# Designing a minibinder against holo-[acyl-carrier-protein] synthase

The target was holo-[acyl-carrier-protein] synthase from Phycisphaerae.

Target sequence: MIAHGIDITEVPRIASMLRDHGDAFWTRVYTPAERSYCEANPARCPEHAAARFAAKEAVFKALGTGWAGGVAWTDCEVVHEPSGRPAVVLRGRALEIARAMGITRWSLSLTHTESQAAASAIAS

Starting binder sequence: QFSMEELLRLFNDFSRILYERFKKEGDIYPGLNVDEDTSFEEFKEAIKESFFTKEELEEIKKSQ

The predicted pose of the binder on its target:
């Protein structure tokens, strides 16, 4: 079975959330590993955070549920393979939904400019 | 840890981002019981259980 999602997120909107809410926003939306990755490059942190936000949205669109039914934003984690390629790890309620749909693999692509971040997620 | 006041402010700002995306894109949150006539306050109520933990939801109910 194949499902897909795509999302574009405005970098300044994410930057405002990081600035205005700090740790509260980080812990609600991002895993500790995702936060560490973003903060490792302070100049690009908002762009990297927006890309991860877009990735989670793309995955949730592909699942067809958004966050309904107890799905947390941190159920979806963007990680990097040894090659440097971004990948998705699901856990919790998001993983349960994906399994019920027969999904066993995710392909993720990310890109961004200073003003926008985009993500494409394909489930197979 | 965060006070409930801080979390409610975060929730309001976060909900605004999602609501604006919902109004612009429409059918991107199919699991929510919302439509084009849904107000911002109604939208916040629809996503509240997805944002807060069970403990936080109980705390909110006690304060109402």

All structures and binding outcomes described here were computed, and none was measured in an assay.

## Trial 1: L7→D/F51→E

Two hydrophobic binder residues became acidic. L7 had grazed target R28, while F51 had rested against that arginine and hydrogen-bonded to it through the backbone. Predicted affinity fell, so the starting design remained the current lead. E51 kept the backbone bond and formed a salt bridge with R28, but binder E56 lost its own bridge and D7 made no lasting contact. The pair probably gave up nonpolar packing merely to swap one salt bridge for another.

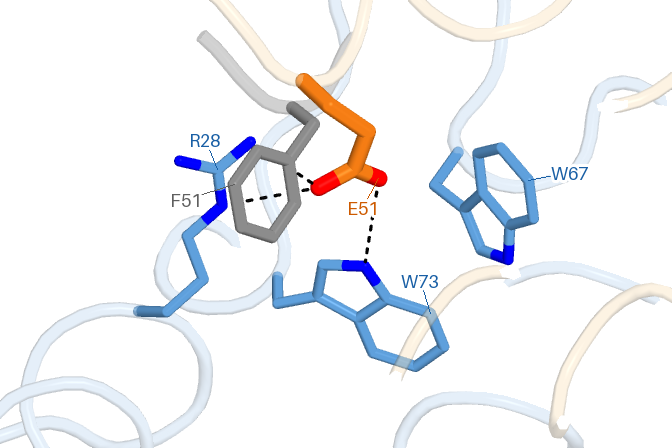
Binder mutation F51→E near target R28, W67 and W73, with the old side chain in gray, the new one in orange and target residues in blue. Each close-up shows one of several predicted models, with close polar atoms joined by dashes; the text follows the consensus of the predictions, so the two can differ.

## Trial 2: F52→L/E56→Q

Binder F52 had lain at the edge of target R28, with which E56 had formed a salt bridge. The modelled interaction got weaker. L52 had no stable contact and Q56 only brushed the arginine. Removing the negative charge was a plausible cause, although the lost aromatic ring may also have mattered.

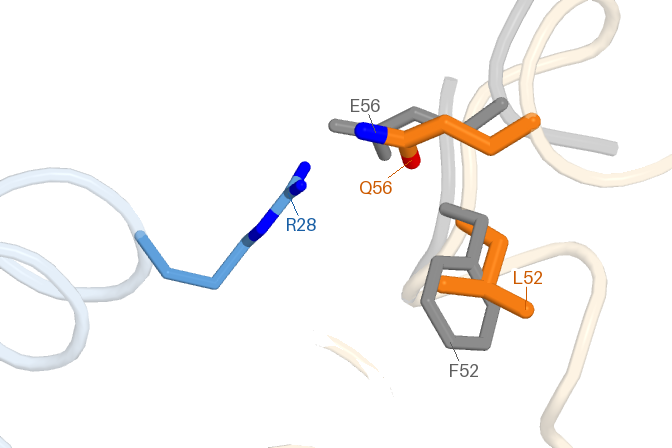
F52→L/E56→Q beside target R28.

## Trial 3: Y29→M/I47→T

Both Y29, in a binder loop, and I47, in helix 2, had leaned on target W67. Predicted affinity increased, and this variant became the current lead. T47 still met W67, while M29 reached target F60, K61 and G66 as well. Binder E25 also switched its salt bridge from target K61 to R13. Flexible methionine may have fitted this surface better than a rigid ring, though the two mutations were not separated.

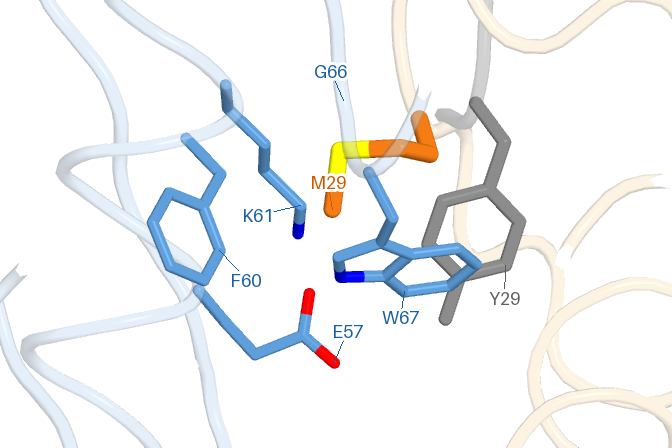
Y29→M among target E57, F60, K61, G66 and W67.

## Trial 4: L10→M/G31→A/F51→W

Binder L10 had touched target H21, A24, F25 and R28. G31 had shared a backbone hydrogen bond with target G64, and F51 had sat against R28. Predicted affinity fell sharply. W51 added contacts with target F25 and V29, but M10 lost R28, and A31 touched T65 in place of bonding to G64. Binder M29 also slipped off target F60 and G66. Glycine allows backbone angles that alanine disfavors, so a distorted loop was one possible explanation.

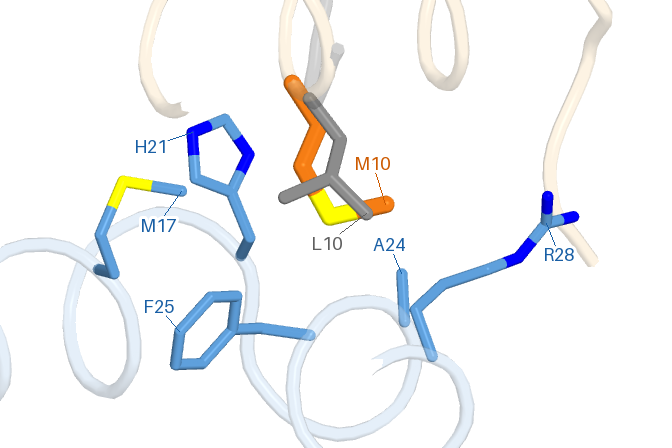
L10→M with target M17, H21, A24, F25 and R28.

## Trial 5: I28→K/L32→G

In the binder loop, I28 had made only glancing contact with target K61, whereas L32 had nestled against W67. The modelled interaction got much weaker. Neither new residue held a contact, and binder E25 lost its bridge to target R13. Glycine probably left part of the tryptophan uncovered and loosened the loop, and a lysine near target K61 may have been unwelcome too.

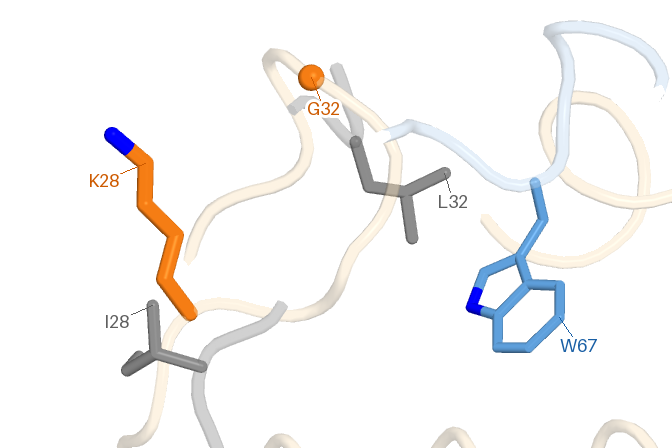
I28→K/L32→G near target W67.

## Trial 6: R9→Y/S50→T

Binder R9 had skimmed target H21, and S50 had lain against W67. The pair was predicted to be harmful. Y9 made fuller contact with H21 and T50 stayed on W67, but binder L18 lost that tryptophan, and binder R21 and E25 lost polar links to target T9 and R13. The bulkier residues may have nudged helix 1 out of position.

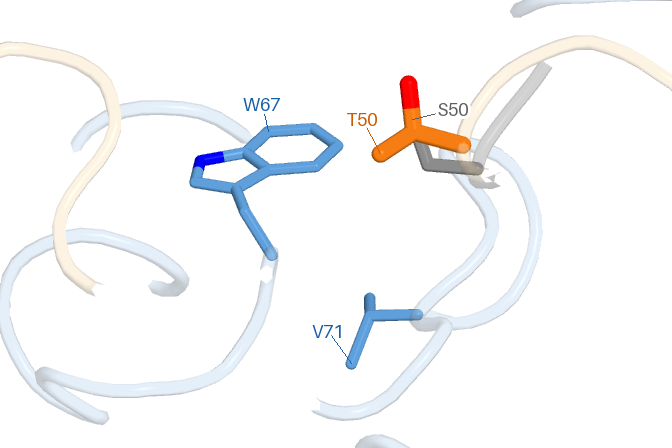
S50→T beside target W67 and V71.

## Trial 7: L10→V/F22→H

Binder L10 had spanned target H21, A24, F25 and R28, while F22 had no consistent partner. Predicted affinity rose, making this the current lead. V10 touched only H21 and F25, and H22 hydrogen-bonded to target E57 while resting on W67. Binder F2 and L18 gained target T27 and F53, respectively. Histidine likely suited a spot with both acidic and aromatic neighbors, and the smaller valine may have let the helix settle.

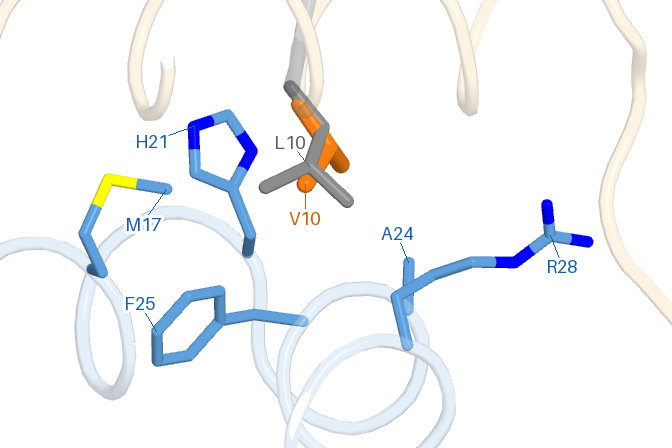
L10→V with target M17, H21, A24, F25 and R28.

## Trial 8: V10→L/M29→Y

These mutations restored two starting residues. Binder V10 had touched target H21 and F25, and M29 had contacted E57, F60, K61, G66 and W67. Predicted affinity decreased. L10 regained A24 and R28, but Y29 kept only W67 and a hydrogen bond to E57, and the recent contacts with target T27 and F53 vanished. Since H22 and T47 were still present, at least one of V10 and M29 appeared to be useful in its own right.

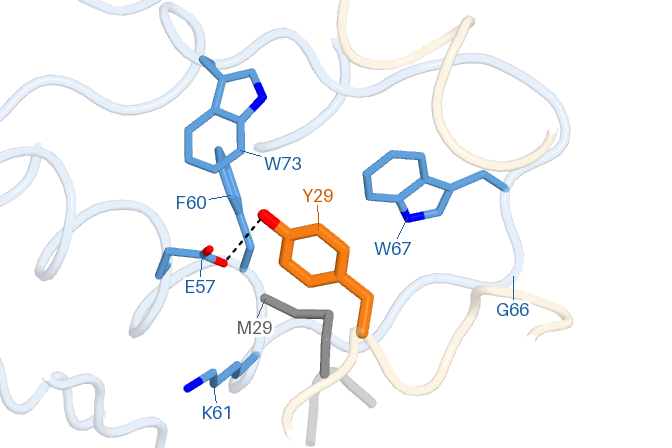
M29→Y among target E57, F60, K61, G66, W67 and W73.

## Trial 9: P30→A/F51→L

Binder P30 had lain against target K61 and G64 and shared a backbone hydrogen bond with G66, while F51 had covered R28. The pair was predicted to be very harmful. L51 kept its R28 contacts and added target W73, but A30 lost all three of the proline's partners and touched W67 instead. Proline's rigidity had probably held the loop in register with the target backbone.

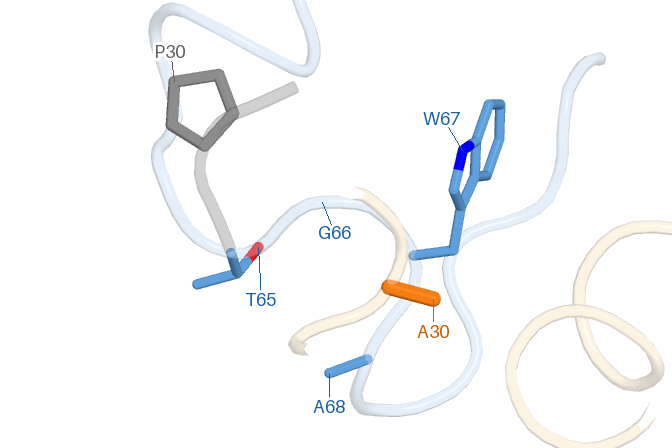
P30→A near target T65, G66, W67 and A68, with the old binder superimposed on the new pose.

## Trial 10: L7→R/P30→S

Binder L7 had rested on target R28, and P30 had met K61, G64 and G66. Predicted affinity dropped steeply. The new R7 placed a positive charge beside R28, and S30 retained only G64, without the backbone bond to G66. Charge repulsion and a more flexible loop could both have contributed.

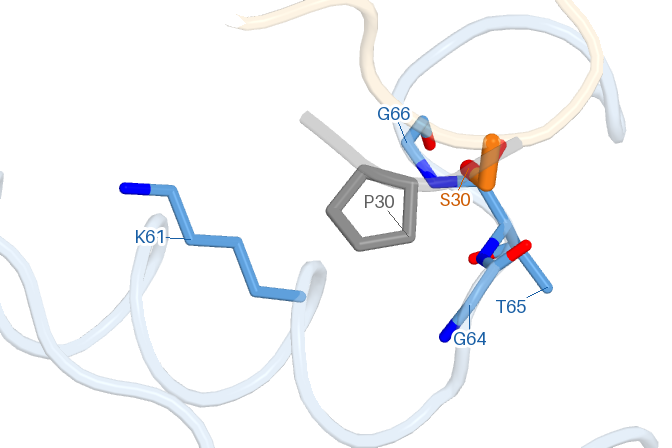
P30→S beside target K61, G64, T65 and G66.

## Trial 11: L7→F/D13→E

Binder L7 had contacted target R28, while D13 had touched M17 and H21 and hydrogen-bonded to the histidine. The modelled interaction became far weaker. F7 reached target A24 as well as R28, and E13 kept the old contacts but came close to target D20. That repulsion, or crowding that pulled binder F2 off target T27, may have played a part, though the contacts hardly explained so large a loss.

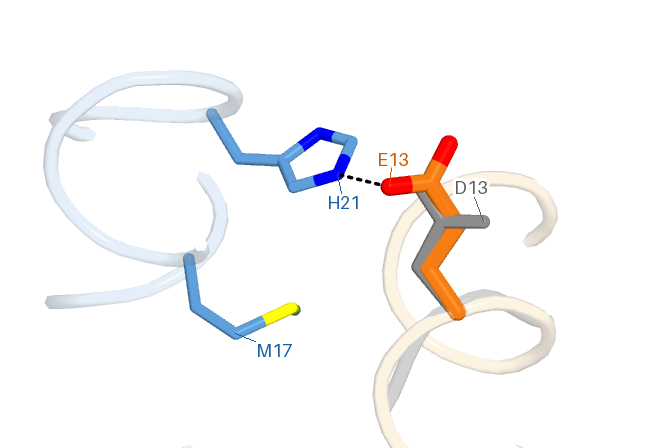
D13→E next to target M17 and H21.

## Trial 12: R21→Q/D27→P

Binder R21 had formed salt bridges with target D7 and E57 and a hydrogen bond to the I8 backbone, despite lying near R13. Binder D27 had bridged to target K61 while sitting close to the same two acids. Predicted affinity fell. Q21 hydrogen-bonded to D7 and I8 but could form no salt bridge, and P27 made no lasting contact. The lost charge pairs probably outweighed the relief from repulsion.

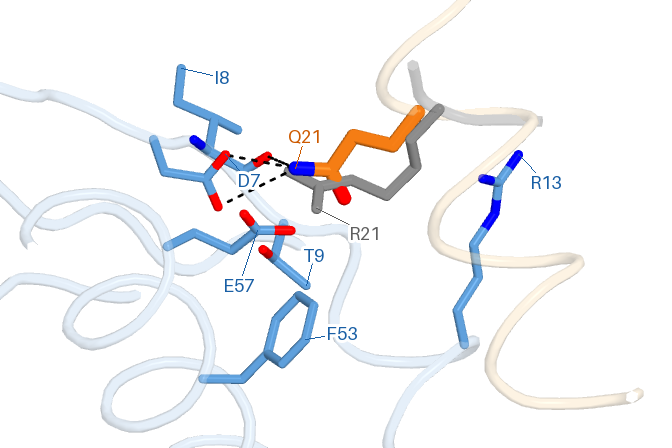
R21→Q among target D7, I8, T9, R13, F53 and E57.

## Trial 13: G31→Y/F52→E

Binder G31 had bonded backbone to backbone with target G64, and F52 had just reached R28. Predicted affinity decreased greatly, and the variant could not be placed on the target with confidence, so its contacts were unknown. As with alanine in trial 4, a side chain at position 31 may have been hard to accommodate. A charge replacing F52 could also have unsettled the binder's fold.

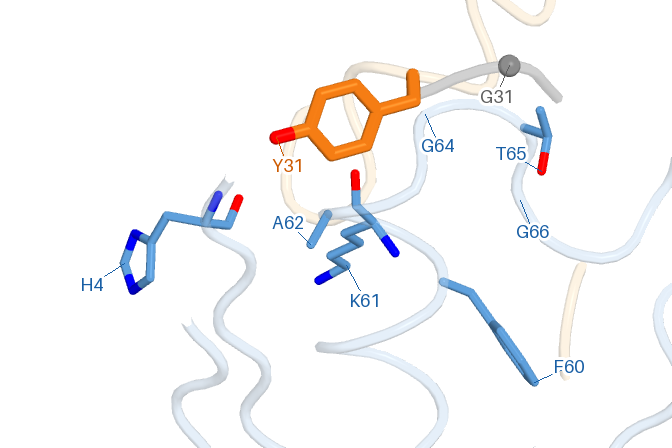
G31→Y near target H4, F60, K61, A62, G64, T65 and G66, with the variant superimposed on the earlier design's pose.

## Trial 14: F2→W/F51→H

Binder F2 had lain across target D23, A24 and T27, and F51 had met R28 with both ring and backbone. The modelled interaction got weaker. W2 and H51 kept the same partners, so the contacts offered no explanation. Every variant that replaced F51 had scored a predicted loss, but always with another mutation alongside.

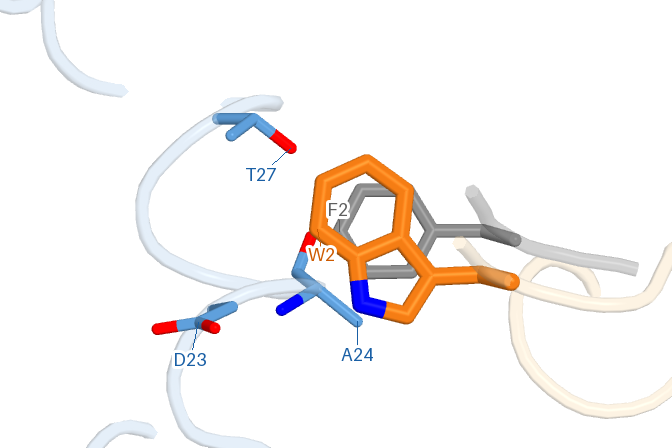
F2→W against target D23, A24 and T27.

## Trial 15: R9→M/D13→S

Binder R9 had been in marginal contact with target H21, and D13 had hydrogen-bonded to it while also touching target M17. The mutations were predicted to be harmful. M9 and S13 preserved those contacts, and binder L32 gained target A68. The cause was not evident, although a neutral serine might be a poorer partner for histidine than aspartate.

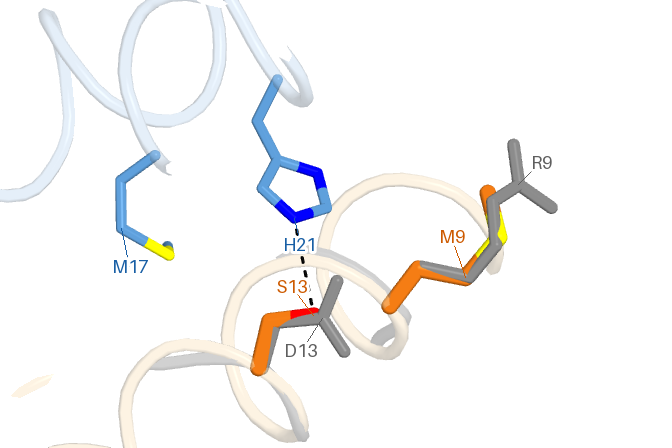
R9→M/D13→S beside target M17 and H21.

## Trial 16: D13→S/M29→Q

Binder D13, the neighbor of target M17 and H21, again became serine, this time with a change to M29, which had touched target E57, F60, K61, G66 and W67. Predicted affinity decreased. S13 kept its partners, while Q29 hydrogen-bonded to E57 and stayed on K61 and W67 but lost F60 and G66. Like tyrosine, glutamine seemed to cover this patch less well than methionine, though S13 may have shared the blame.

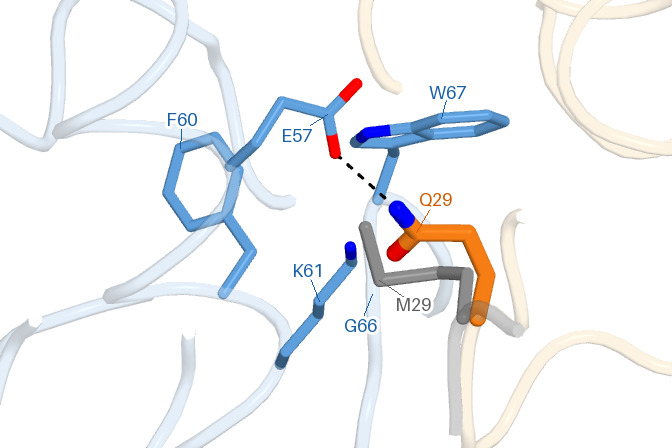
M29→Q among target E57, F60, K61, G66 and W67.

## Trial 17: I17→M/E20→I

Binder I17 had touched target R13 and M17, and binder E20 had formed a salt bridge with R13. The modelled interaction got stronger, and the variant took over as the current lead. The new methionine contacted target R13, I14 and F53, while I20 only grazed R13. Its longer reach into a hydrophobic patch may have outweighed the lost bridge, especially as binder E25 still paired with R13.

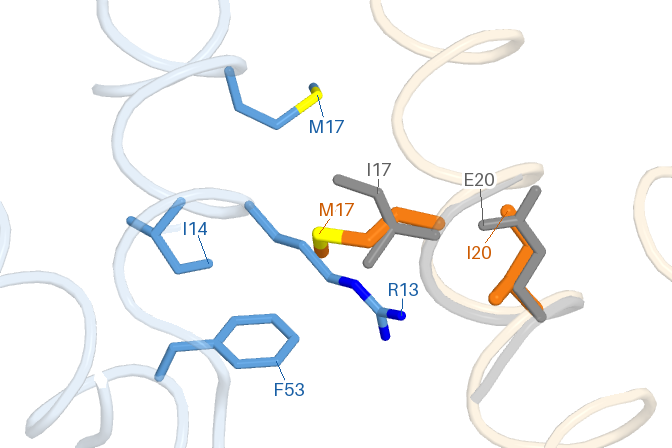
I17→M/E20→I with target R13, I14, M17 and F53.

## Trial 18: V10→A/E25→D

Both mutations shortened a binder side chain. V10 had touched target H21 and F25, and E25 had bridged to R13. Predicted affinity fell. D25 kept the bridge, but A10 no longer reached F25, and binder H22 lost target E57 and W67. Alanine was perhaps too small for its site, and the shorter acid may have shifted the end of the helix.

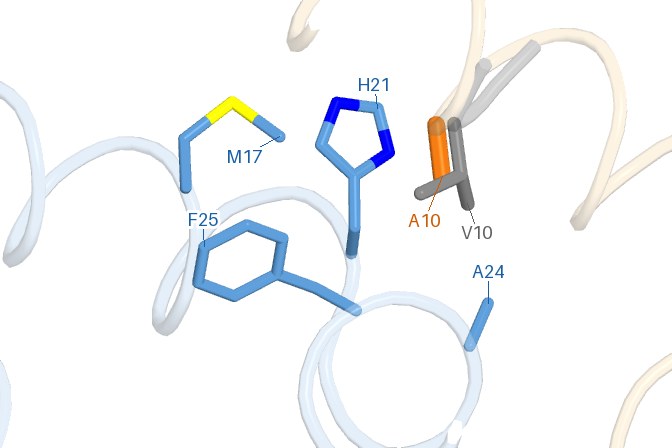
V10→A with target M17, H21, A24 and F25.

## Trial 19: N12→D/R21→K/A46→K

Binder N12 and A46 had no regular target partners. R21 had bridged to target D7 and E57 and bonded to the I8 backbone, close to R13. The three mutations together were predicted to be helpful and were carried forward. K21 kept both bridges and the hydrogen bond, now lying near target K61 instead of R13. D12 remained out of contact, K46 brushed target W67, and binder S50 gained a hydrogen bond to W73. Lysine may have fitted the acidic site better, but its share of the gain was not isolated.

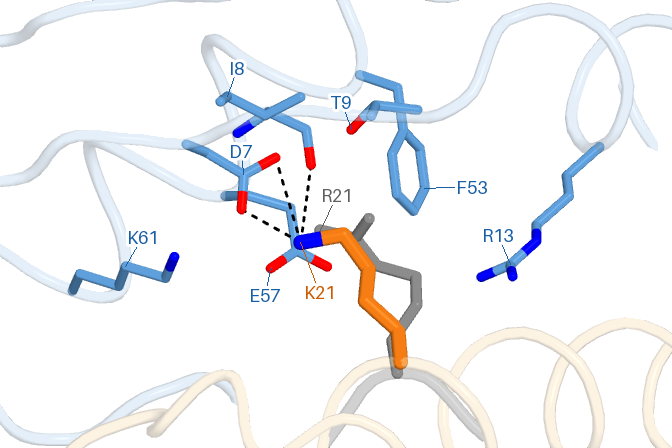
R21→K among target D7, I8, T9, R13, F53, E57 and K61.

## The best design and what the target favored

The trial 19 variant was the best overall, with far higher predicted affinity than the start and a confidently modelled interface. It carried L10→V/N12→D/I17→M/E20→I/R21→K/F22→H/Y29→M/A46→K/I47→T.

Final binder sequence: QFSMEELLRVFDDFSRMLYIKHKKEGDIMPGLNVDEDTSFEEFKEKTKESFFTKEELEEIKKSQ

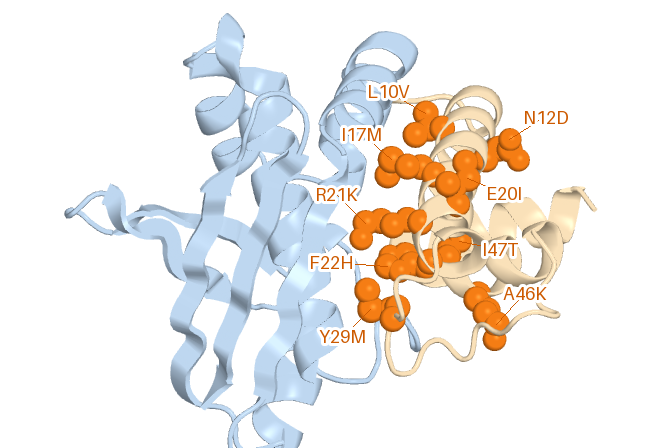
The final complex, with the target in pale blue, the binder in pale orange and side chains that differ from the start as orange spheres.

Because mutations always came in groups, the preferences at single positions were inferences. The predictions favored a hydrophobic face on binder helix 1, with a medium-sized valine at 10 against target F25 and a long, flexible methionine at 17 reaching I14 and F53. Binder F14 and L18, which were never varied, completed that face against target F53 and W73. Around it, the favored polar residues were aspartate at 13 for target H21, a positive charge at 21 for D7 and E57, histidine at 22 for E57 and W67, and glutamate at 25 for R13.

Along target residues 60 to 67, the predictions favored methionine at binder position 29, proline at 30 and glycine at 31 to support the backbone hydrogen bonds, and leucine at 32 against W67. Target R28 was best served by binder L7, F51 and the acidic E56.

The changes to avoid, according to the predictions, were replacing binder L7 or any of residues 30 to 32, which featured in all the largest losses, and neutralizing the charges at 21 or 56. An added hydrogen bond or salt bridge was not favored when it came at the expense of nonpolar packing at 29 or 51.